An arginine projects from a helix of this target, a RimJ/RimL family protein N-acetyltransferase from Silvimonas, and several nonpolar side chains of a 70-residue minibinder gather around it. Arginine offers two surfaces to a partner: a charged tip and a greasy stalk. Every structure here is a prediction and every outcome is computed from those structures, so nothing has been measured.

The target: MPQQALVRPATPDDAAAIAAIHITAWQAAYAGIIDPAFLTALDLAKRTQRWQHLLTRDNQSTLVTISGEEITGWVGFGADDEVPADCGALKGLYIAPQHWQHGYGTRLLTAACTRLRQLGWRHAGLVVLQDNHAARAFYERAGFTTNGVAQPHTVGQQILPVLQYRRPLDTSRV

The starting binder: MSREVLEELIEDLARAFAKGRRSHEVMQFMTGEERRAARRAAREILAENPSEEERERRFREALRRIFGDL

Predicted structure:
Amino acid sequence: MPQQALVRPATPDDAAAIAAIHITAWQAAYAGIIDPAFLTALDLAKRTQRWQHLLTRDNQSTLVTISGEEITGWVGFGADDEVPADCGALKGLYIAPQHWQHGYGTRLLTAACTRLRQLGWRHAGLVVLQDNHAARAFYERAGFTTNGVAQPHTVGQQILPVLQYRRPLDTSRV
Amino acid sequence: MSREVLEELIEDLARAFAKGRRSHEVMQFMTGEERRAARRAAREILAENPSEEERERRFREALRRIFGDL
């Protein structure tokens, strides 16, 4: 029987688990897209400290999924100038690779969009690397659309194309 | 966050700004208020059409104020 999954706000004590998922999901999802030297250099101890900093100062903008005692994924969200002003942003959604295809991504996305709607946003917005076809398919199935115009973003020493995606929230019929 | 980790984050942000770039990966770790303050500082700096070296120096100083006294 599958364990019951929970979604809850992240706390600073979650920082190490969130950082580990952040690194391993990047290494798995971005192999062949992002420079392997950059992916290899991601440092768990430093990333844990950066997550502790954010979560201590802002405990309302990150959710985690939990199965049993294990954090299986996280989503960041909130106001962000990288998306249009009428959009609440999704600022990262990552599931531990060993937990892919168990519905955790959909649960986190639904919860984050519910929170953005409750905060007054009429749309959700995000950016996705153009070559991350799995993520693009996931968001498209979830009702997000893009105008297809790529914009440059810097990742380490690389400049990579990203697409903006957006979706109406809640009672707004699409 | 240790002083060393914070300084690395600030240096990465300042270097990217000097070259006319944003680093989405590093910005993940800023609050919304920190990001807005940094964007205001960036606009003020760019309005004076500074050299790359002045962009880096002035943005580093601004980021130190945004993240607190260093």
């Amino acid at each position: 029987m599958p364990q019951q999954a929970l979604v809850r706000p992240a706390t600073p004590d979650d920082a190490a688990a969130i950082a580990a998922i952040h690194i391993t999901a990047w290494q798995a999802a971005y192999a062949g897209i992002i420079d392997p030297a950059f992916l290899t250099a991601l440092d768990l101890a430093k990333r844990t400290q950066r997550w502790q900093h954010l979560l201590t100062r802002d405990n309302q903008s990150t959710l985690v999924t939990i199965s049993g005692e294990e954090i299986t994924g996280w989503v960041g969200f909130g106001a962000d100038d990288e998306v249009p002003a009428d959009c609440g942003a999704l600022k990262g959604l990552y599931i531990a690779p060993q937990h892919w295809q168990h519905g955790y991504g959909t649960r986190l996305l639904t919860a984050a969009c519910t929170r953005l709607r409750q905060l007054g946003w009429r749309h959700a917005g995000l950016v996705v690397l153009q070559d991350n076809h799995a993520a693009r398919a996931f968001y498209e199935r979830a009702g997000f659309t893009t105008n297809g115009v790529a914009q440059p973003h810097t990742v380490g020493q690389q400049i990579l194309p990203v697409l903006q995606y957006r979706r109406p929230l809640d009672t707004s019929r699409v | 966050m240790s002083r060393e980790v914070l300084e690395e984050l600030i240096e990465d942000l300042a270097r990217a700004f000097a070259k006319g770039r944003r680093s989405h990966e590093v910005m993940q770790f800023m609050t919304g208020e920190e990001r807005r303050a940094a964007r205001r500082a960036a606009r003020e700096i760019l309005a004076e059409n500074p050299s790359e070296e002045e962009r880096e120096r002035r943005f580093r100083e601004a980021l130190r104020r945004i993240f607190g006294d260093l």

That arginine is the target's R50. The binder's first helix lies across it, a loop reaches toward the target's W26, W51 and H153, and two more helices touch the edges of the site. Each mutant is compared with the parent, the best design so far.

## Mutant 1: R21K

The predicted outcome of R21K for engagement of the target is a loss. The binder's loop residue R21 rests against T154 and I159 of the target, while lysine touches only T154. The charge is the same, so the missing contact with I159 is the likelier cause.

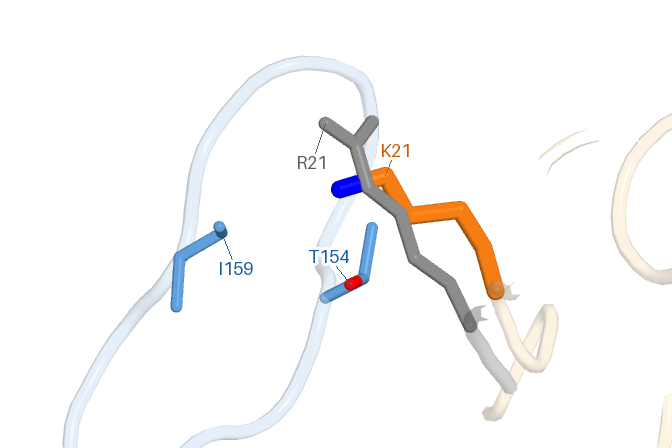
R21K near the target's T154 and I159, with the old side chain in gray, the new one in orange and target residues in blue. Here and below, any dashes link polar atoms that lie close in one sampled model; the discussion ignores those that don't recur across predictions.

## Mutant 2: F29D

On a quick pass, F29D seems to hurt predicted binding badly. The binder's F29 sits in the loop, nestled among the target's H22, R47, R50 and W51. Aspartate forms salt bridges with both arginines and still touches W51, but loses H22. Pairing charges apparently cannot make up for removing a large ring from this pocket.

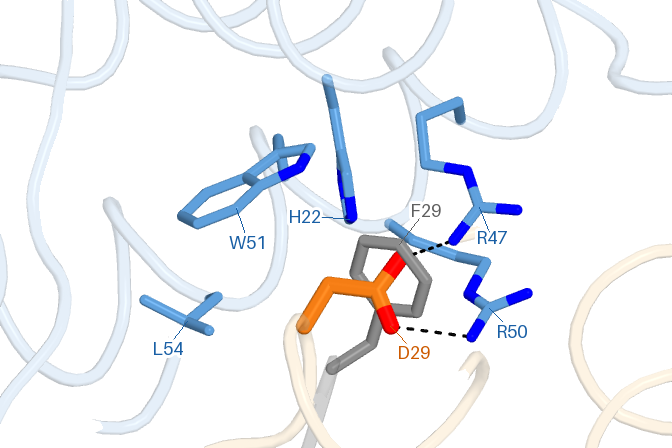
F29D among the target's H22, R47, R50, W51 and L54.

## Mutant 3: E34D

With E34D, the binder is predicted to hold the target more loosely. Either acid at this second-helix position forms a salt bridge with the target's R57. The shorter one may pull on the neighboring loop, where the binder's H24 trades a hydrogen bond to the target's E82 for a backbone bond with T154.

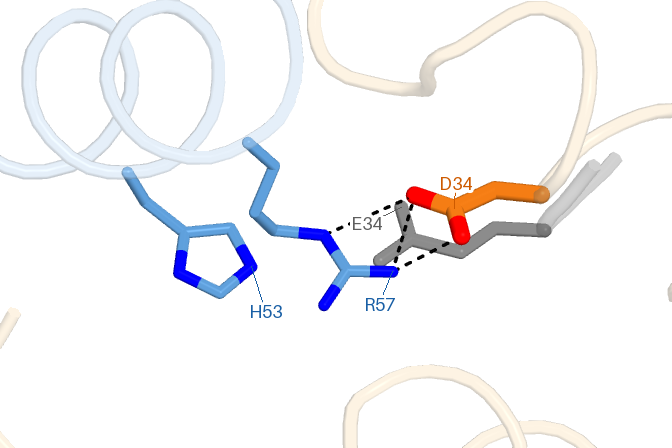
E34D beside the target's H53 and R57.

## Mutant 4: M1T

Given M1T, the binder is expected to bind about as before. Its terminal methionine leans on the target's R50 and H53, whereas threonine finds no lasting partner. The binder's S2 loses its hydrogen bonds to the target's Q49, but its L6 reaches H53 and its D12 pairs with R50, which may even things out. The parent keeps M1.

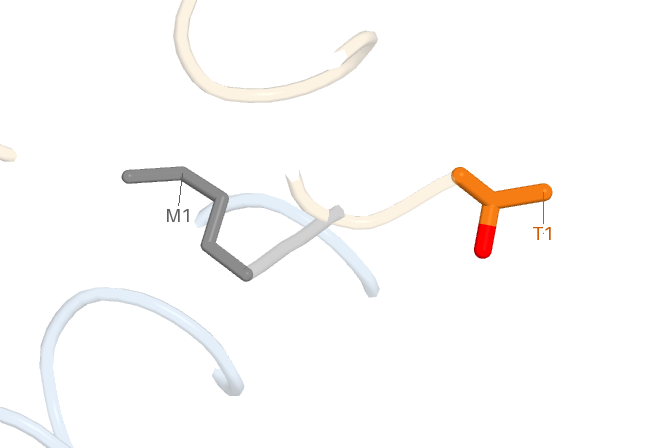
M1T, with the old binder overlaid on the new pose and no target residue near enough to draw.

## Mutant 5: R22H

The modelled grip of the R22H mutant loosens. The binder's loop residue R22 only grazes the target's E82 and T154, and histidine grazes T154 alone. Giving up a positive charge near an acidic target loop may cost something. Farther away, the binder's E25 also loses its salt bridge to the target's R47.

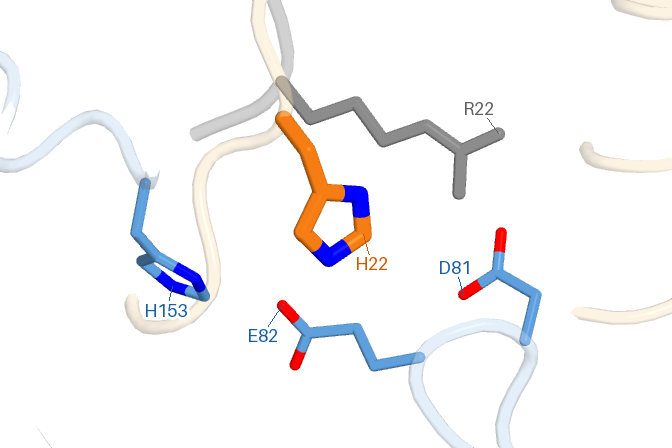
R22H near the target's D81, E82 and H153.

## Mutant 6: E25F

For target engagement, E25F is a predicted loss. In the binder's loop, E25 lies against the target's W26 and F38 and pairs with R47. Phenylalanine keeps W26 but turns toward L129 and V155, leaving F38 and the salt bridge behind. The new nonpolar contacts seem to be worth less than the ones they replace.

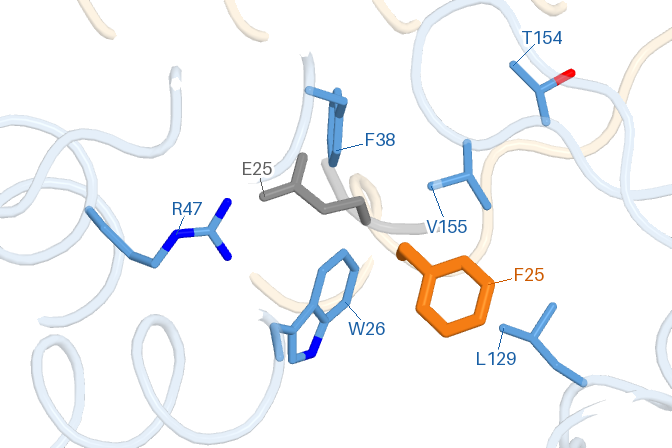
E25F with the target's W26, F38, R47, L129 and V155.

## Mutant 7: Q28I

At first look, Q28I seems to help predicted binding. The binder's loop residue Q28 touches the target's W51 and W74 and hydrogen-bonds to the backbone of K91. Isoleucine gives up that bond, keeps both tryptophans and settles against K91. A nonpolar side chain probably suits these aromatic walls better than an amide does.

Nearby, the binder's T31 meets the target's R57 as E34 lets go of it. This mutant becomes the parent.

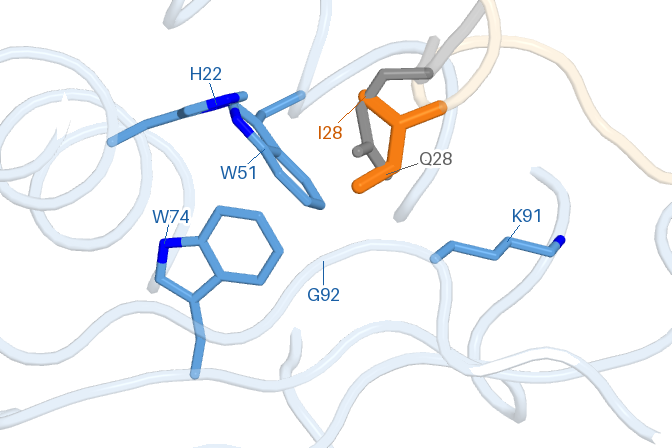
Q28I among the target's W51, W74 and K91.

## Mutant 8: F17L

With F17L, the binder is predicted to hold the target less tightly. Neither residue at this first-helix position makes lasting contact with the target, so any effect is presumably indirect. The ring may help support the binder's own fold: without it, the binder's V5 slips off the target's K46 and R50, and its H24 leaves H153.

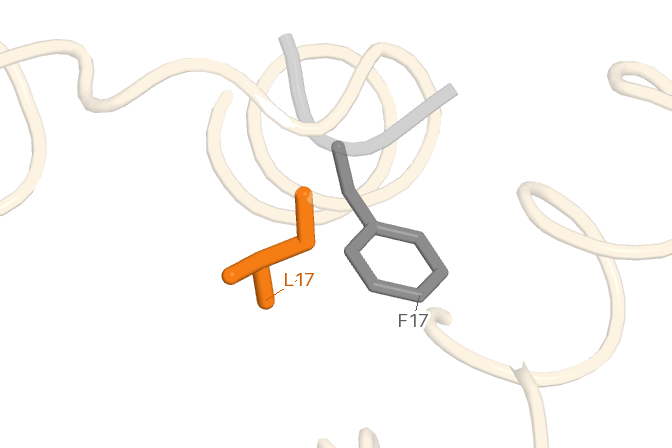
F17L, with no target residue near enough to draw.

## Mutant 9: L9F

Carrying L9F, the binder is expected to bind less readily. Leucine and phenylalanine both reach from the first helix to the target's R50. The larger ring may crowd its neighbors, since the binder's V5 loses its own contact with that arginine.

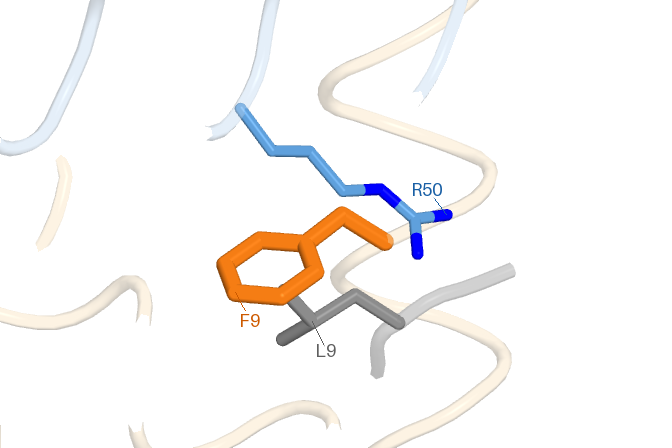
L9F against the target's R50.

## Mutant 10: V5L

The V5L mutant's predicted grip loosens sharply. Leucine touches the same target residues as valine: K46, Q49 and R50. However, the binder's S2 loses its hydrogen bonds to Q49, and its F29 loses the target's H22. M1T shed those S2 bonds at no clear cost, so they are unlikely to be the whole story. The extra bulk may wedge the first helix out of position.

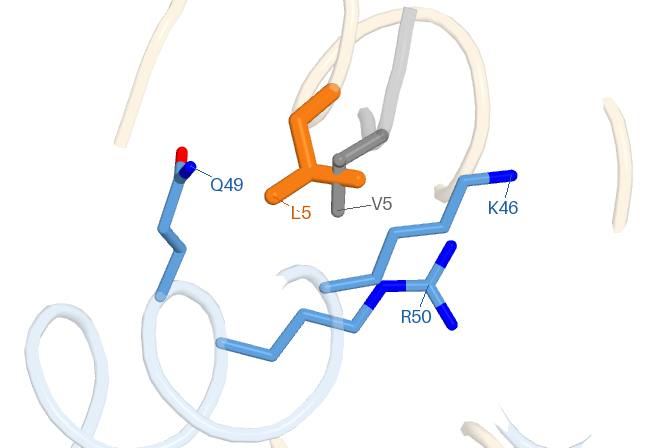
V5L against the target's K46, Q49 and R50.

## Mutant 11: E25D

The computed outcome of E25D is an improvement in engagement. In the current parent, the binder's E25 touches the target's W26 and F38 but no longer pairs with R47. Aspartate keeps both rings and restores the salt bridge.

The shorter acid seems to let the whole loop settle in, as the binder's H24 gains the target's W26 and L129, and its R21 gains P152. The parent is now Q28I+E25D.

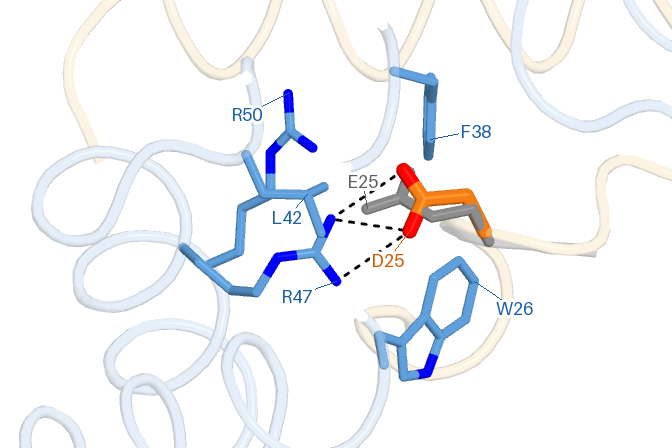
E25D beside the target's W26, F38 and R47.

## Mutant 12: H24Q

A quick read of H24Q says it hurts predicted binding severely. The binder's H24 fits among the target's W26, L129, H153 and V155, hydrogen-bonds to H153, and makes a backbone bond with T154. Glutamine holds on to H153 and adds a hydrogen bond to E82, but loses the rest. It can mimic histidine's polar atoms, but evidently not the flat ring that fills this space.

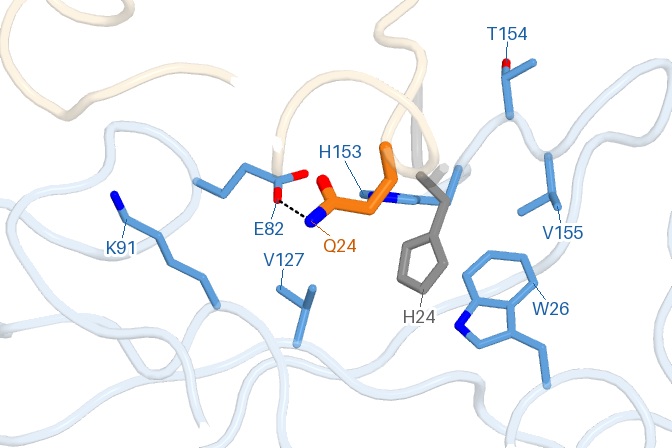
H24Q with the target's W26, E82, H153, T154 and V155.

## Mutant 13: E8P

With E8P, the modelled binder holds the target far more loosely. The binder's E8 forms salt bridges with the target's K46 and R50, while proline just brushes R50. Proline also lacks the backbone hydrogen a helix needs, so it probably distorts the first helix. In keeping with that, the binder's S2 and E4 lose their bonds to the target's Q49 and K46.

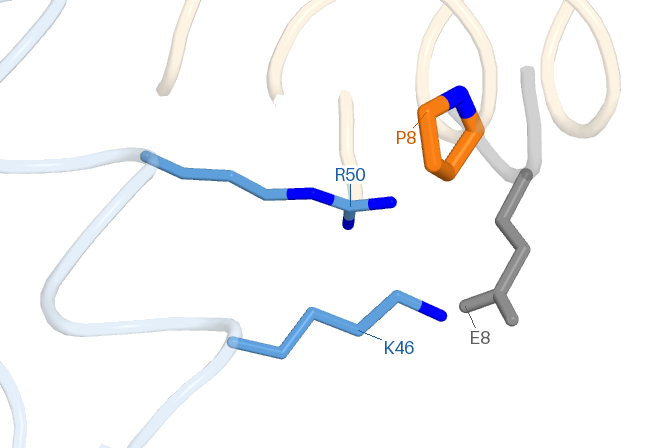
E8P near the target's K46 and R50.

## Mutant 14: D25F

Once it has D25F, the binder is expected to bind less readily. As in mutant 6, the ring keeps the target's W26 but abandons F38 and R47, this time for L129, V155 and V162. The binder's R21 also comes away from the target's P152 and T154. Both results suggest that an acid positions this loop better than a large ring can.

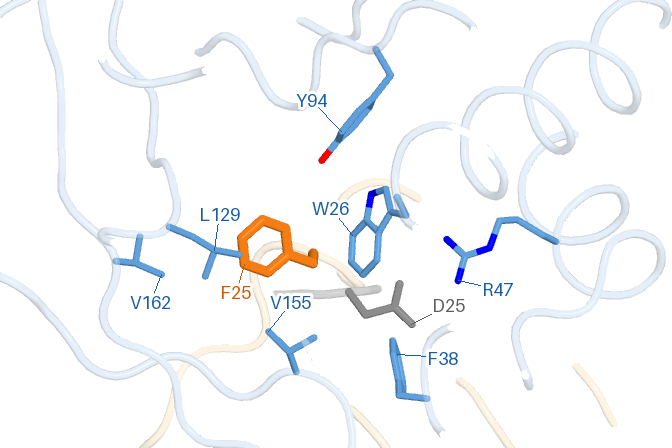
D25F with the target's W26, F38, R47, L129, V155 and V162.

## Mutant 15: F67H

The computed grip of the F67H mutant slackens greatly. From the third helix, the binder's F67 lies against the target's H53. Histidine makes no lasting contact, and the other contacts hold. That is a big penalty for so local a loss, so the more polar ring may also unsettle the binder's own packing.

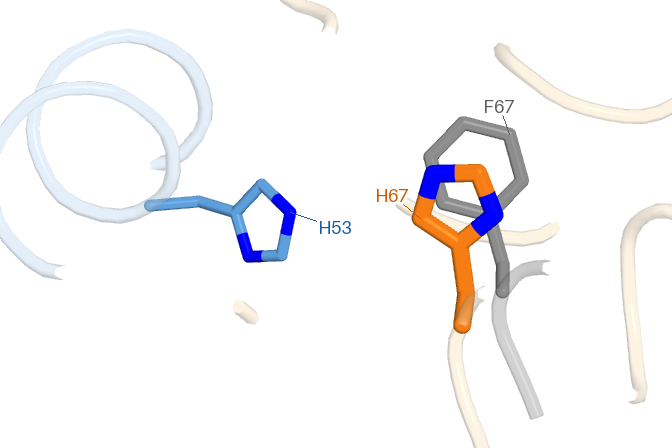
F67H near the target's H53.

## Mutant 16: L70V

L70V comes out as a large predicted loss of engagement. The binder's last residue skims the target's R57 as leucine and H53 as valine. Distant contacts vanish, including the salt bridges from the binder's E4 to the target's K46 and from E8 to R50. The slight local contacts do not explain a change this large.

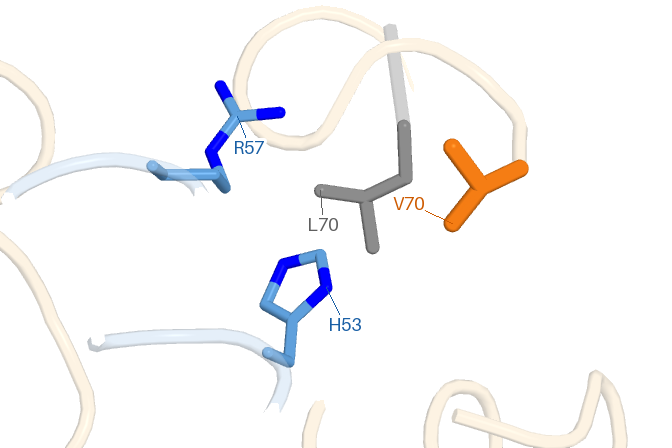
L70V near the target's H53 and R57.

## Mutant 17: R21L

On a quick pass, R21L seems to help predicted binding. Leucine touches the same target residues as the binder's R21: P152, T154 and I159. This patch is uncharged and largely nonpolar, so leucine probably supplies the useful contact without a charge to accommodate. That also fits R21K, which kept the charge and lost I159. The change is carried forward.

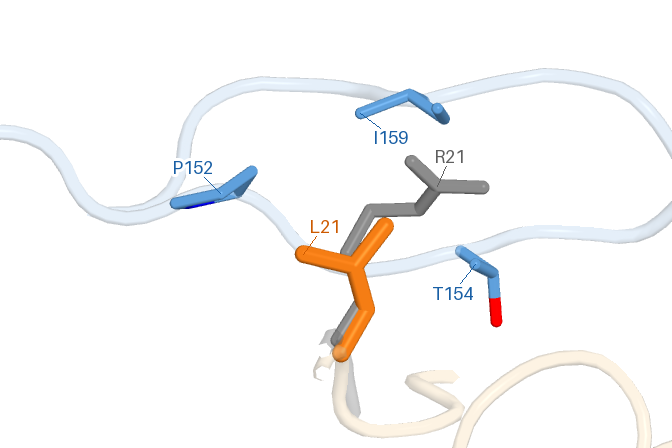
R21L against the target's P152, T154 and I159.

## What the target wants

The best design is R21L+E25D+Q28I, predicted to bind far better than the starting binder, with a confidently modelled interface.

Its sequence: MSREVLEELIEDLARAFAKGLRSHDVMIFMTGEERRAARRAAREILAENPSEEERERRFREALRRIFGDL

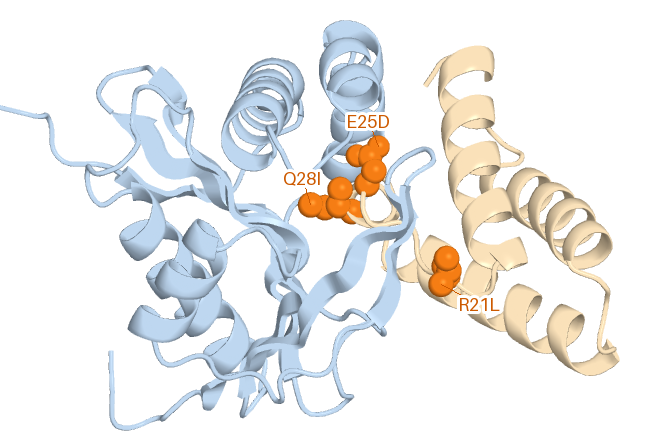
The final complex, with the target in pale blue, the binder in pale orange and the side chains that differ from the start as orange spheres.

The predictions favor a closely fitted binder loop, where all the retained changes lie. They prefer leucine at 21 for the target's P152, T154 and I159, and isoleucine at 28 for its W51 and W74. Position 25 does best with a short acid that reaches the target's R47 while staying against W26 and F38. The binder's H24 and F29 are best left as rings, and R22 suits the target's acidic D81 and E82.

Along the first helix, the models favor the modest bulk of V5 and L9 against the target's R50, with E8 pairing to K46 and R50. Elsewhere on the binder they favor keeping F17, E34, F67 and L70, even where direct contact is slight or absent, while M1 tolerates threonine.

The predictions argue against extra bulk at 5, 9 or 25, proline at 8, and more polar or ringless replacements at 24, 29 and 67. In these models, a new salt bridge or hydrogen bond does not repay the loss of a well-fitted ring.